Designing a minibinder against CHCHD7

The target is coiled-coil-helix-coiled-coil-helix domain-containing protein 7 (CHCHD7), from a laurasiatherian mammal. Its site spans two helices and nearby loops, including a stretch near the N-terminus.

Target sequence: MPMVARRLRDPDINPCLSESDASTRCMDENNYDRERCSTYFLKYKNCRKFWNSIMVQRRQNGVTPSMPTAAERDEILGSMGKMPY

Starting binder, 78 residues: SEEAEEEVRDMVEVVFDSLLQQPRSEVPRIMKKRLKGLVKALRERFSEERLRSIFSELPQEFGFPADSVLDDVFRAAQ

This is the structural model for those sequences.
Amino acid sequence: MPMVARRLRDPDINPCLSESDASTRCMDENNYDRERCSTYFLKYKNCRKFWNSIMVQRRQNGVTPSMPTAAERDEILGSMGKMPY
Amino acid sequence: SEEAEEEVRDMVEVVFDSLLQQPRSEVPRIMKKRLKGLVKALRERFSEERLRSIFSELPQEFGFPADSVLDDVFRAAQ
Repeated sequence: MPMVARRLRDPDINPCLSESDASTRCMDENNYDRERCSTYFLKYKNCRKFWNSIMVQRRQNGVTPSMPTAAERDEILGSMGKMPY
Repeated sequence: SEEAEEEVRDMVEVVFDSLLQQPRSEVPRIMKKRLKGLVKALRERFSEERLRSIFSELPQEFGFPADSVLDDVFRAAQ
């Protein structure tokens, strides 16, 4: 695979891969009827909203990388006690 | 409506994000197939011109939101 394709699949760069996969699988199985997949889309959107907010906070504080890596995201979620999405 | 268009953008965005799981060589075929499904589902609610505009807003990471791909998608969905 080209280097670009590896970066796109890199969980350290893209936080919501499993959620996008679940939403797309639902659409493939339901003739792209968004309403039948609304729970999956809500979870995907909330996932993106949460991690984008964390990224903004880290950027404001000068933290690098601003988007947390997969390991950092596990630590953040573990500290919360409840899934935020 | 703006709310309905945001839902379409969400569907398209999710499709592109999920293409990250596919081998690079298969991405054009799978993208075309999924965009055809989207067009068939949405063509009664949105004009071809509007759908092209929405599809064109997507990231270029995959190298295939090119006009030739969209032409094939809309031609096949008719």

The binder's first helix lies across the target's Thr24, Met27, Phe41 and Tyr44, while its second passes the target's Asp28 and Tyr32. All structures and outcomes here are computed, and none has been confirmed by experiment.

1. What does Q21Y/A41Y do to the starting design? The mutant comes out far behind in the prediction and is dropped. The binder's Gln21 rests against the target's Arg9, and its Ala41 against Tyr32. With both turned into tyrosine, no reliable pose emerges. A bulky ring may crowd either spot, but the two swaps cannot be judged separately.

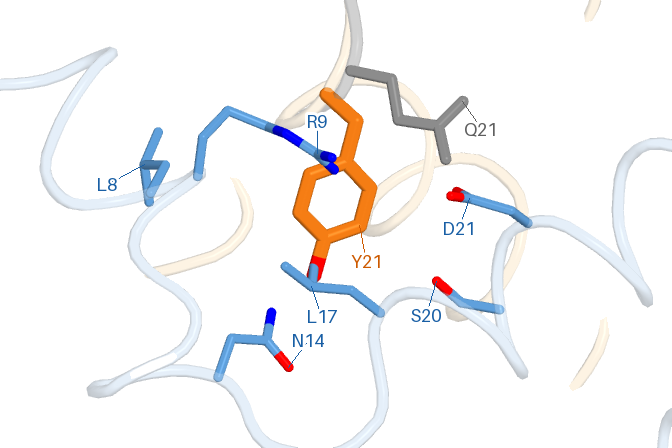
Q21Y overlaid on the earlier pose near the target's Arg9, Asn14 and Leu17, with the old side chain gray, the new one orange and target residues blue. The close-ups each come from a single predicted structure, whose polar contacts are dashed; some don't hold up in repeat predictions, and the text doesn't count them.

2. How does D10E/R34H fare? It comes out ahead in the prediction and becomes the best design so far. In the binder's first helix, Asp10 forms salt bridges with the target's Arg34 and Lys45; the longer Glu10 keeps the one to Arg34. In the second helix, His34 gives up arginine's salt bridge to the target's Asp28 but nestles against it and hydrogen-bonds to Tyr32. The binder's Lys33 takes over the bridge. Either swap could account for the gain.

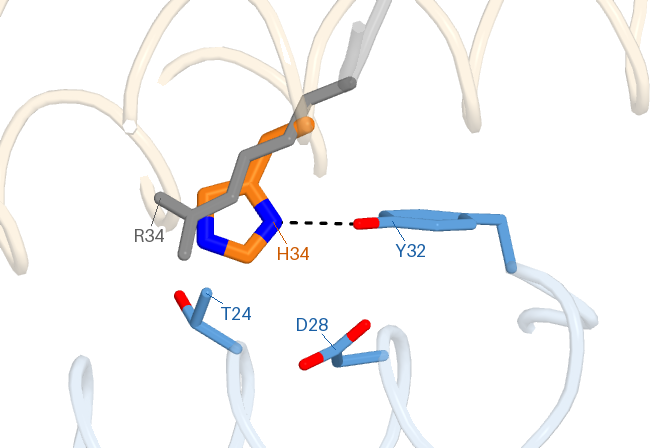
R34H beside the target's Thr24, Asp28 and Tyr32.

3. What happens with E10K? The model finds this mutant much less likely to bind, and Glu10 stays. The binder's glutamate pairs with the target's Arg34, whereas lysine leaves no dependable pose. A positive charge next to the target's Arg34 and Lys45 probably turns attraction into repulsion.

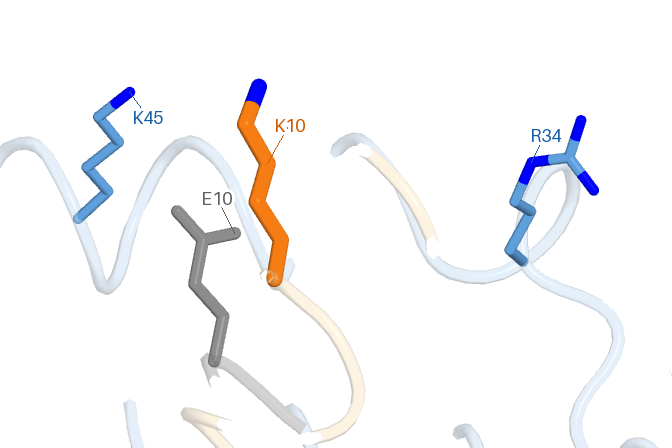
E10K with the target's Arg34 and Lys45.

4. What about M11R/L20K, both in the first helix? The pair is predicted to be very harmful and is discarded. The binder's Met11 lies among the target's Met27, Tyr32, Arg34 and Phe41, and its Leu20 against Leu8, Arg9, Asn14 and Leu17. The mutant has no convincing pose. Each swap brings a positive charge to a partly greasy patch that already holds an arginine, so either could be responsible.

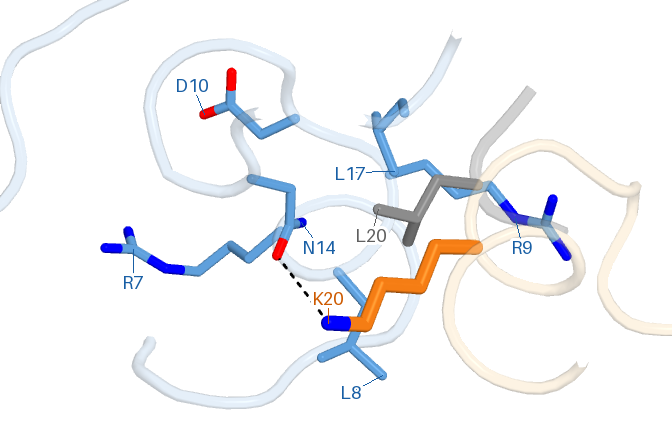
L20K near the target's Leu8, Arg9, Asn14 and Leu17.

5. How does the second helix respond to V27E/L38E? This mutant falls far behind in the prediction and is set aside. The binder's Val27 only grazes the target's Arg9, while Leu38 leans on Tyr32. With glutamate at both, the model cannot place the binder reliably. Losing a hydrophobic partner for the tyrosine ring is one plausible cause, and disturbing the binder's own packing is another.

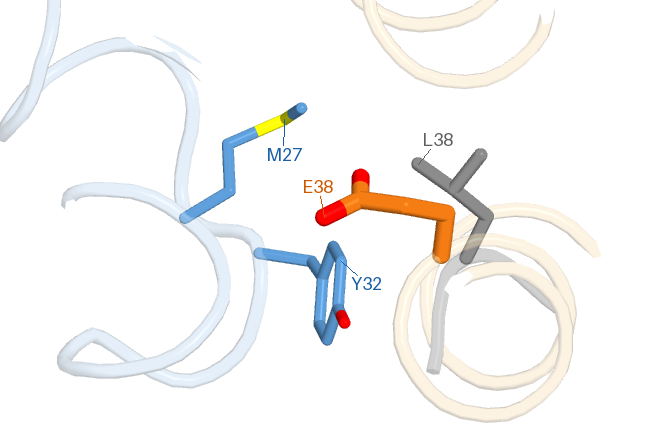
L38E overlaid on the earlier pose, with the target's Met27 and Tyr32.

6. What is the effect of K33H? It is predicted to be helpful and joins the best design so far. The binder's Lys33 trades its salt bridge with the target's Asp28 for a histidine hydrogen bond, and the binder's Glu61 newly touches the target's Val4. A shorter, less flexible side chain may suit this spot, though the contacts alone do not show why it beats a charge pair.

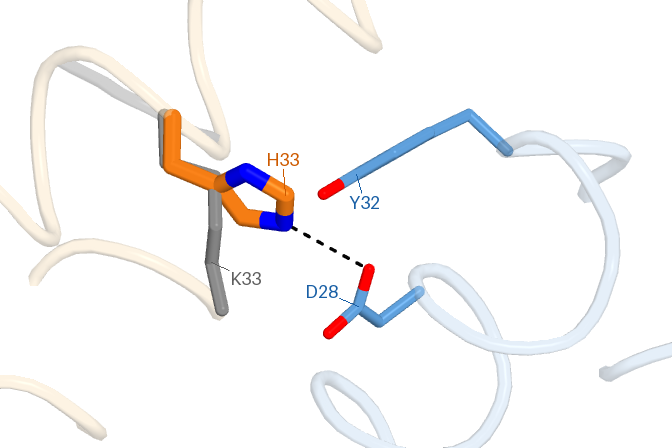
K33H beside the target's Asp28 and Tyr32.

7. What if E10D/H34R restores two starting residues? By the model, binding becomes much less likely, so Glu10 and His34 remain. The binder's Asp10 bridges to the target's Arg34 and Lys45 but lacks glutamate's contact with Phe41. Arginine at binder position 34 bridges to Asp28 but loses Tyr32. The binder's Val14 also loses its backbone hydrogen bond to Thr24, and Leu20 leaves Leu8 and Leu17. Extra salt bridges seem not to make up for a looser fit.

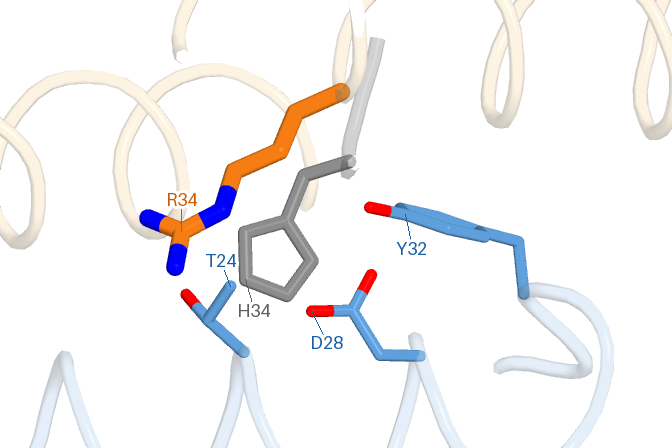
H34R among the target's Thr24, Asp28 and Tyr32.

8. Where does E10R/Q60R land? Far behind in the prediction, and it is not kept. The binder's Arg10 merely brushes the target's Lys45, losing glutamate's hold on Arg34 and Phe41. Loop position 60 goes from skimming the target's Pro2 to no lasting contact. The binder's Glu7 picks up a bridge to Arg34, but Val14 slips off Thr24 and Phe41. The E10K result makes the positive charge at position 10 the likelier culprit.

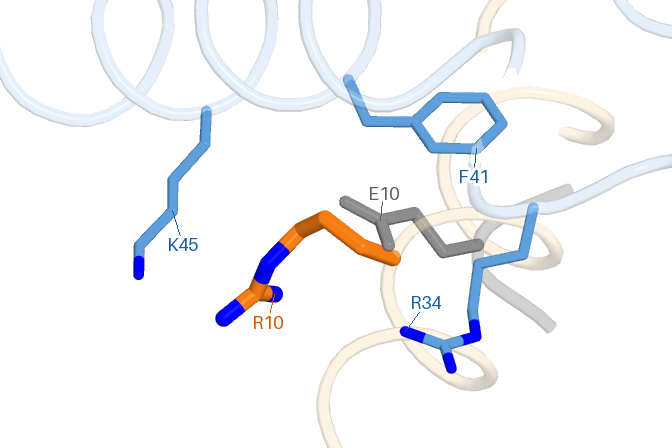
E10R with the target's Arg34, Phe41 and Lys45.

9. What comes of L38Q/E57K? The swaps are predicted to be strongly harmful, with no trustworthy pose, and both are dropped. The binder's Leu38 sits against the target's Tyr32, while Glu57 in the third helix has no regular partner on the target. Like L38E, this suggests that a polar side chain serves Tyr32 poorly, although neither swap at position 38 is tested alone.

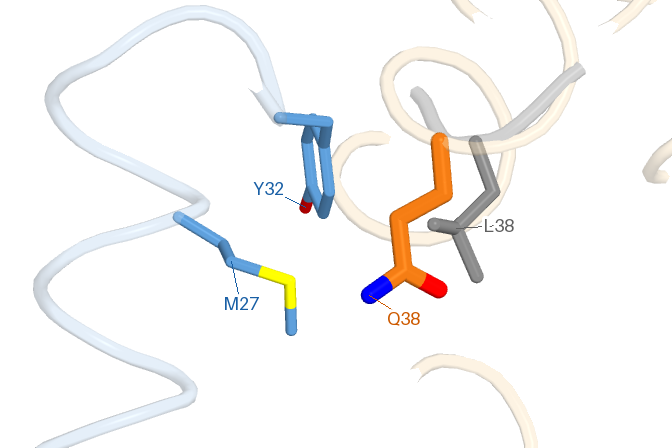
L38Q overlaid on the earlier pose, near the target's Met27 and Tyr32.

10. How does the first helix take E13A/V14P? The mutant is more likely to bind, by the model, and is now the best design so far. The binder's Ala13 loses glutamate's hydrogen bond to the target's Tyr44. Pro14 keeps valine's packing on Ser20, Ser23, Phe41 and Tyr44, and of the Thr24 contacts retains the backbone hydrogen bond. The pose shifts: the binder's Asp17 settles against Ser20 and Tyr44, and Leu20 leaves Leu17 and bonds backbone to backbone with Leu8. Proline often kinks a helix, which here may improve the fit.

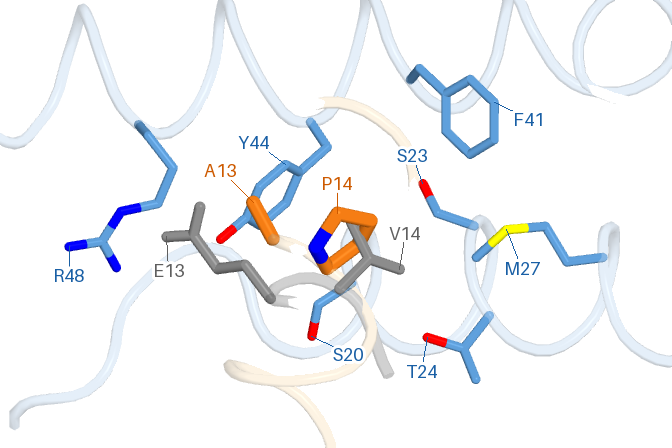
V14P and E13A facing the target's Ser20, Ser23, Thr24, Phe41 and Tyr44.

11. What does R24E/E44S do in the second helix? It comes out far behind in the prediction and is rejected. Despite their like charges, the binder's Arg24 lies against the target's Arg6, shares a backbone hydrogen bond with it and touches Leu8. Glu24 only skims Met1 and Arg9, and the binder's Leu20 and Gln21 lose backbone bonds to this loop. Binder position 44 has no stable contact before or after. Fit along the loop may matter more than matching charges.

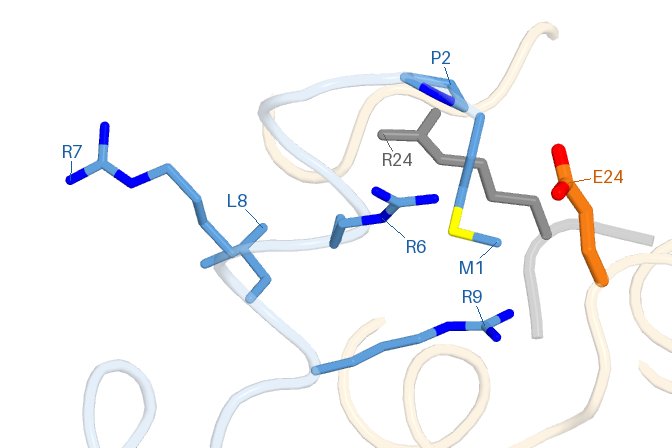
R24E beside the target's Met1, Arg6, Leu8 and Arg9.

12. What happens when P14V brings valine back alone? The swap is predicted to be harmful, so proline stays. The binder's Val14 covers the same target residues and packs on Thr24, but lacks the backbone hydrogen bond to it. The binder's Asp17 leaves Ser20, and Leu20 loses its backbone pairing with Leu8. With Ala13 unchanged, this shows that proline itself helps in the model, perhaps by positioning the residues after it.

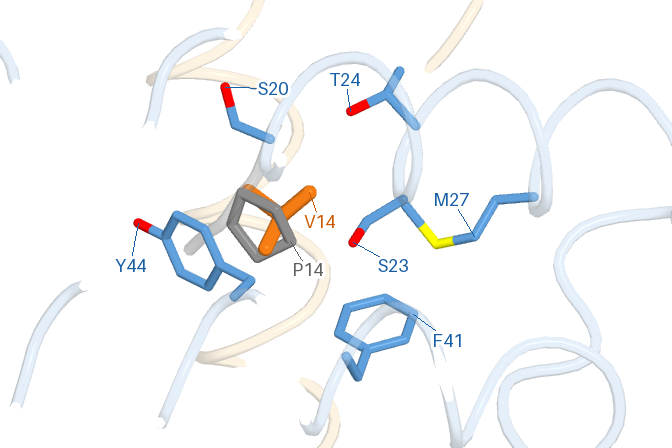
P14V among the target's Ser20, Ser23, Thr24, Phe41 and Tyr44.

13. How does D17E/H34D compare? The model rates it far less likely to bind and finds no settled pose, so neither swap is kept. The binder's Asp17 hydrogen-bonds to the target's Tyr44 and bridges to Arg48, a geometry that glutamate may overshoot. Aspartate in place of the binder's His34 removes the ring that bonds to Tyr32 and puts a negative charge beside Asp28. Either change could explain the loss.

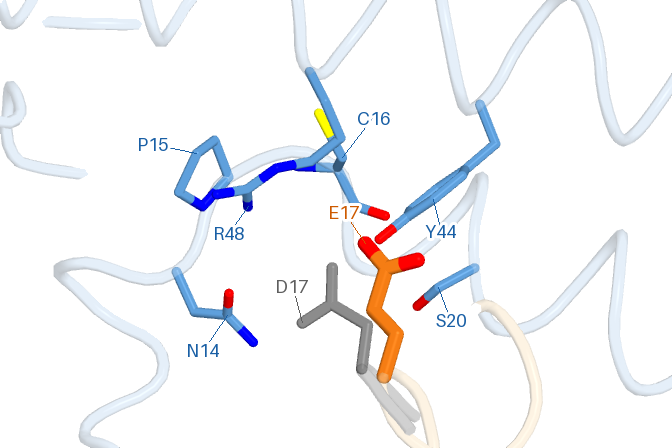
D17E overlaid on the earlier pose, with the target's Ser20, Tyr44 and Arg48.

14. What is the result of L20Q/R24D? The mutant comes out behind in the prediction and is not carried forward. The binder's Leu20 packs on the target's Leu8 and Arg9 and pairs with their backbone; Gln20 manages only a hydrogen bond to the Leu8 backbone. The binder's Asp24 gains a salt bridge to Arg9 but gives up Arg6 and Leu8. The new charge pair apparently cannot replace close contact along the loop.

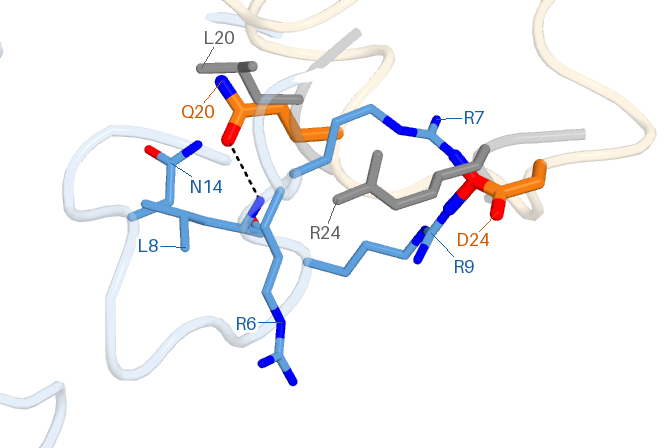
L20Q and R24D along the target's loop from Arg6 to Arg9.

15. What about S18N/S25A? By the model, the mutant is less likely to bind, and both serines stay. The binder's Ser18 hardly reaches the target, whereas Asn18 hydrogen-bonds to Asp21 and touches Thr24. Binder position 25 makes no lasting contact either way. However, the binder's Glu10 leaves Phe41, and Leu20 loses its backbone bond to Leu8 and its packing on Arg9. The larger residue may nudge the helix out of place.

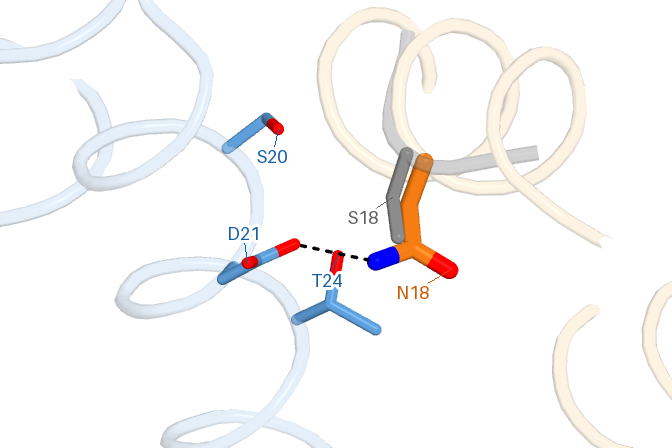
S18N near the target's Ser20, Asp21 and Thr24.

16. What does A41E do on its own? It is predicted to be very harmful, and alanine stays. The binder's Ala41 sits against the target's Tyr32, and glutamate there yields no credible pose. Since the mutant with tyrosine here also falls far behind, limited room is a reasonable inference, with charge a possible extra cost.

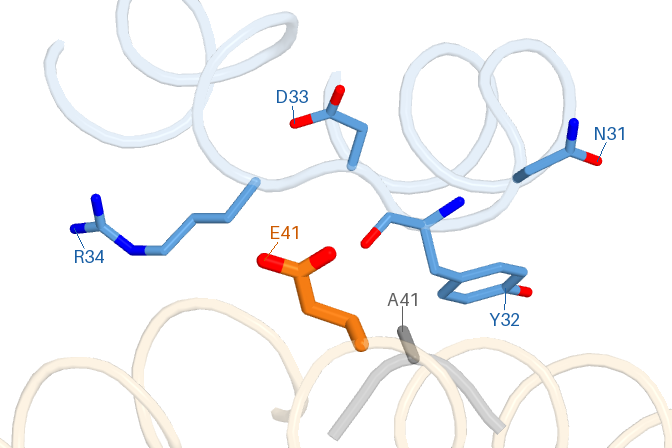
A41E beside the target's Asn31, Tyr32, Asp33 and Arg34.

17. How does S18L/Q22I turn out? It comes out behind in the prediction, leaving the best design so far unchanged. The binder's Leu18 presses on the target's Thr24, which serine only grazes, while Ile22 loses glutamine's faint contact with Arg6, Arg7 and Leu8. The binder's Pro14 loses its backbone bond to Thr24, and Leu20 lets go of Leu8. As with asparagine, bulk at position 18 may displace its neighbors, though Ile22 could contribute.

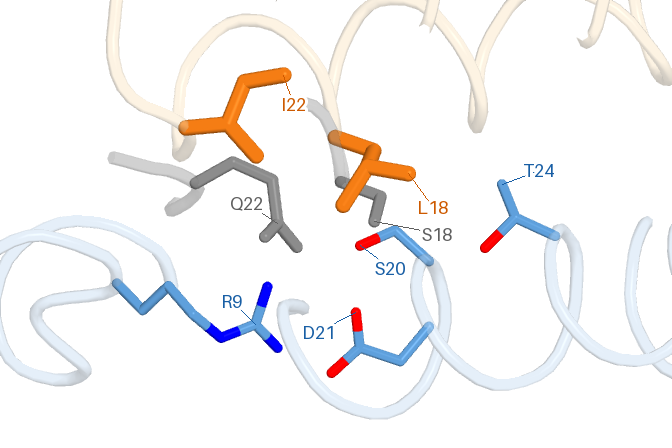
S18L and Q22I with the target's Arg9, Ser20, Asp21 and Thr24.

The best design overall carries D10E/E13A/V14P/K33H/R34H. It comes out far ahead of the start in the prediction, with a confidently modelled interface.

Final sequence: SEEAEEEVREMVAPVFDSLLQQPRSEVPRIMKHHLKGLVKALRERFSEERLRSIFSELPQEFGFPADSVLDDVFRAAQ

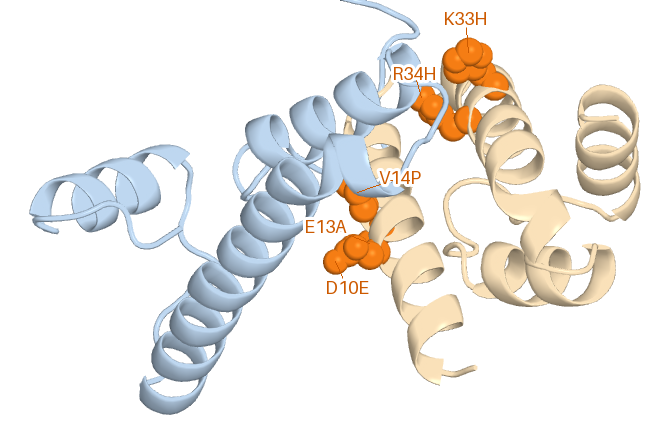
The whole final complex, with the target pale blue, the binder pale orange and side chains that differ from the start as orange spheres.

What does this target want from a binder? Along the binder's first helix, the predictions favor an acid at position 10 facing the target's Arg34 and Lys45, hydrophobic Met11 against Met27 and Phe41, proline at 14, and the short acid Asp17 reaching Tyr44 and Arg48. The binder's Leu20, Gln21 and Arg24 hold the target's N-terminal loop through packing and backbone hydrogen bonds. In the second helix, the predictions favor histidines at 33 and 34 by the target's Asp28, with hydrophobic Leu38 and small Ala41 against Tyr32.

They argue against a positive charge at binder position 10 and glutamate at 41. Less certainly, since these swaps come in pairs, they disfavor charged or polar residues at 11, 20 and 38, acids at 24 and 34, and bulk at 18, 21 and 41. In these models, a new salt bridge or hydrogen bond is a poor trade when it costs close packing and backbone pairing elsewhere.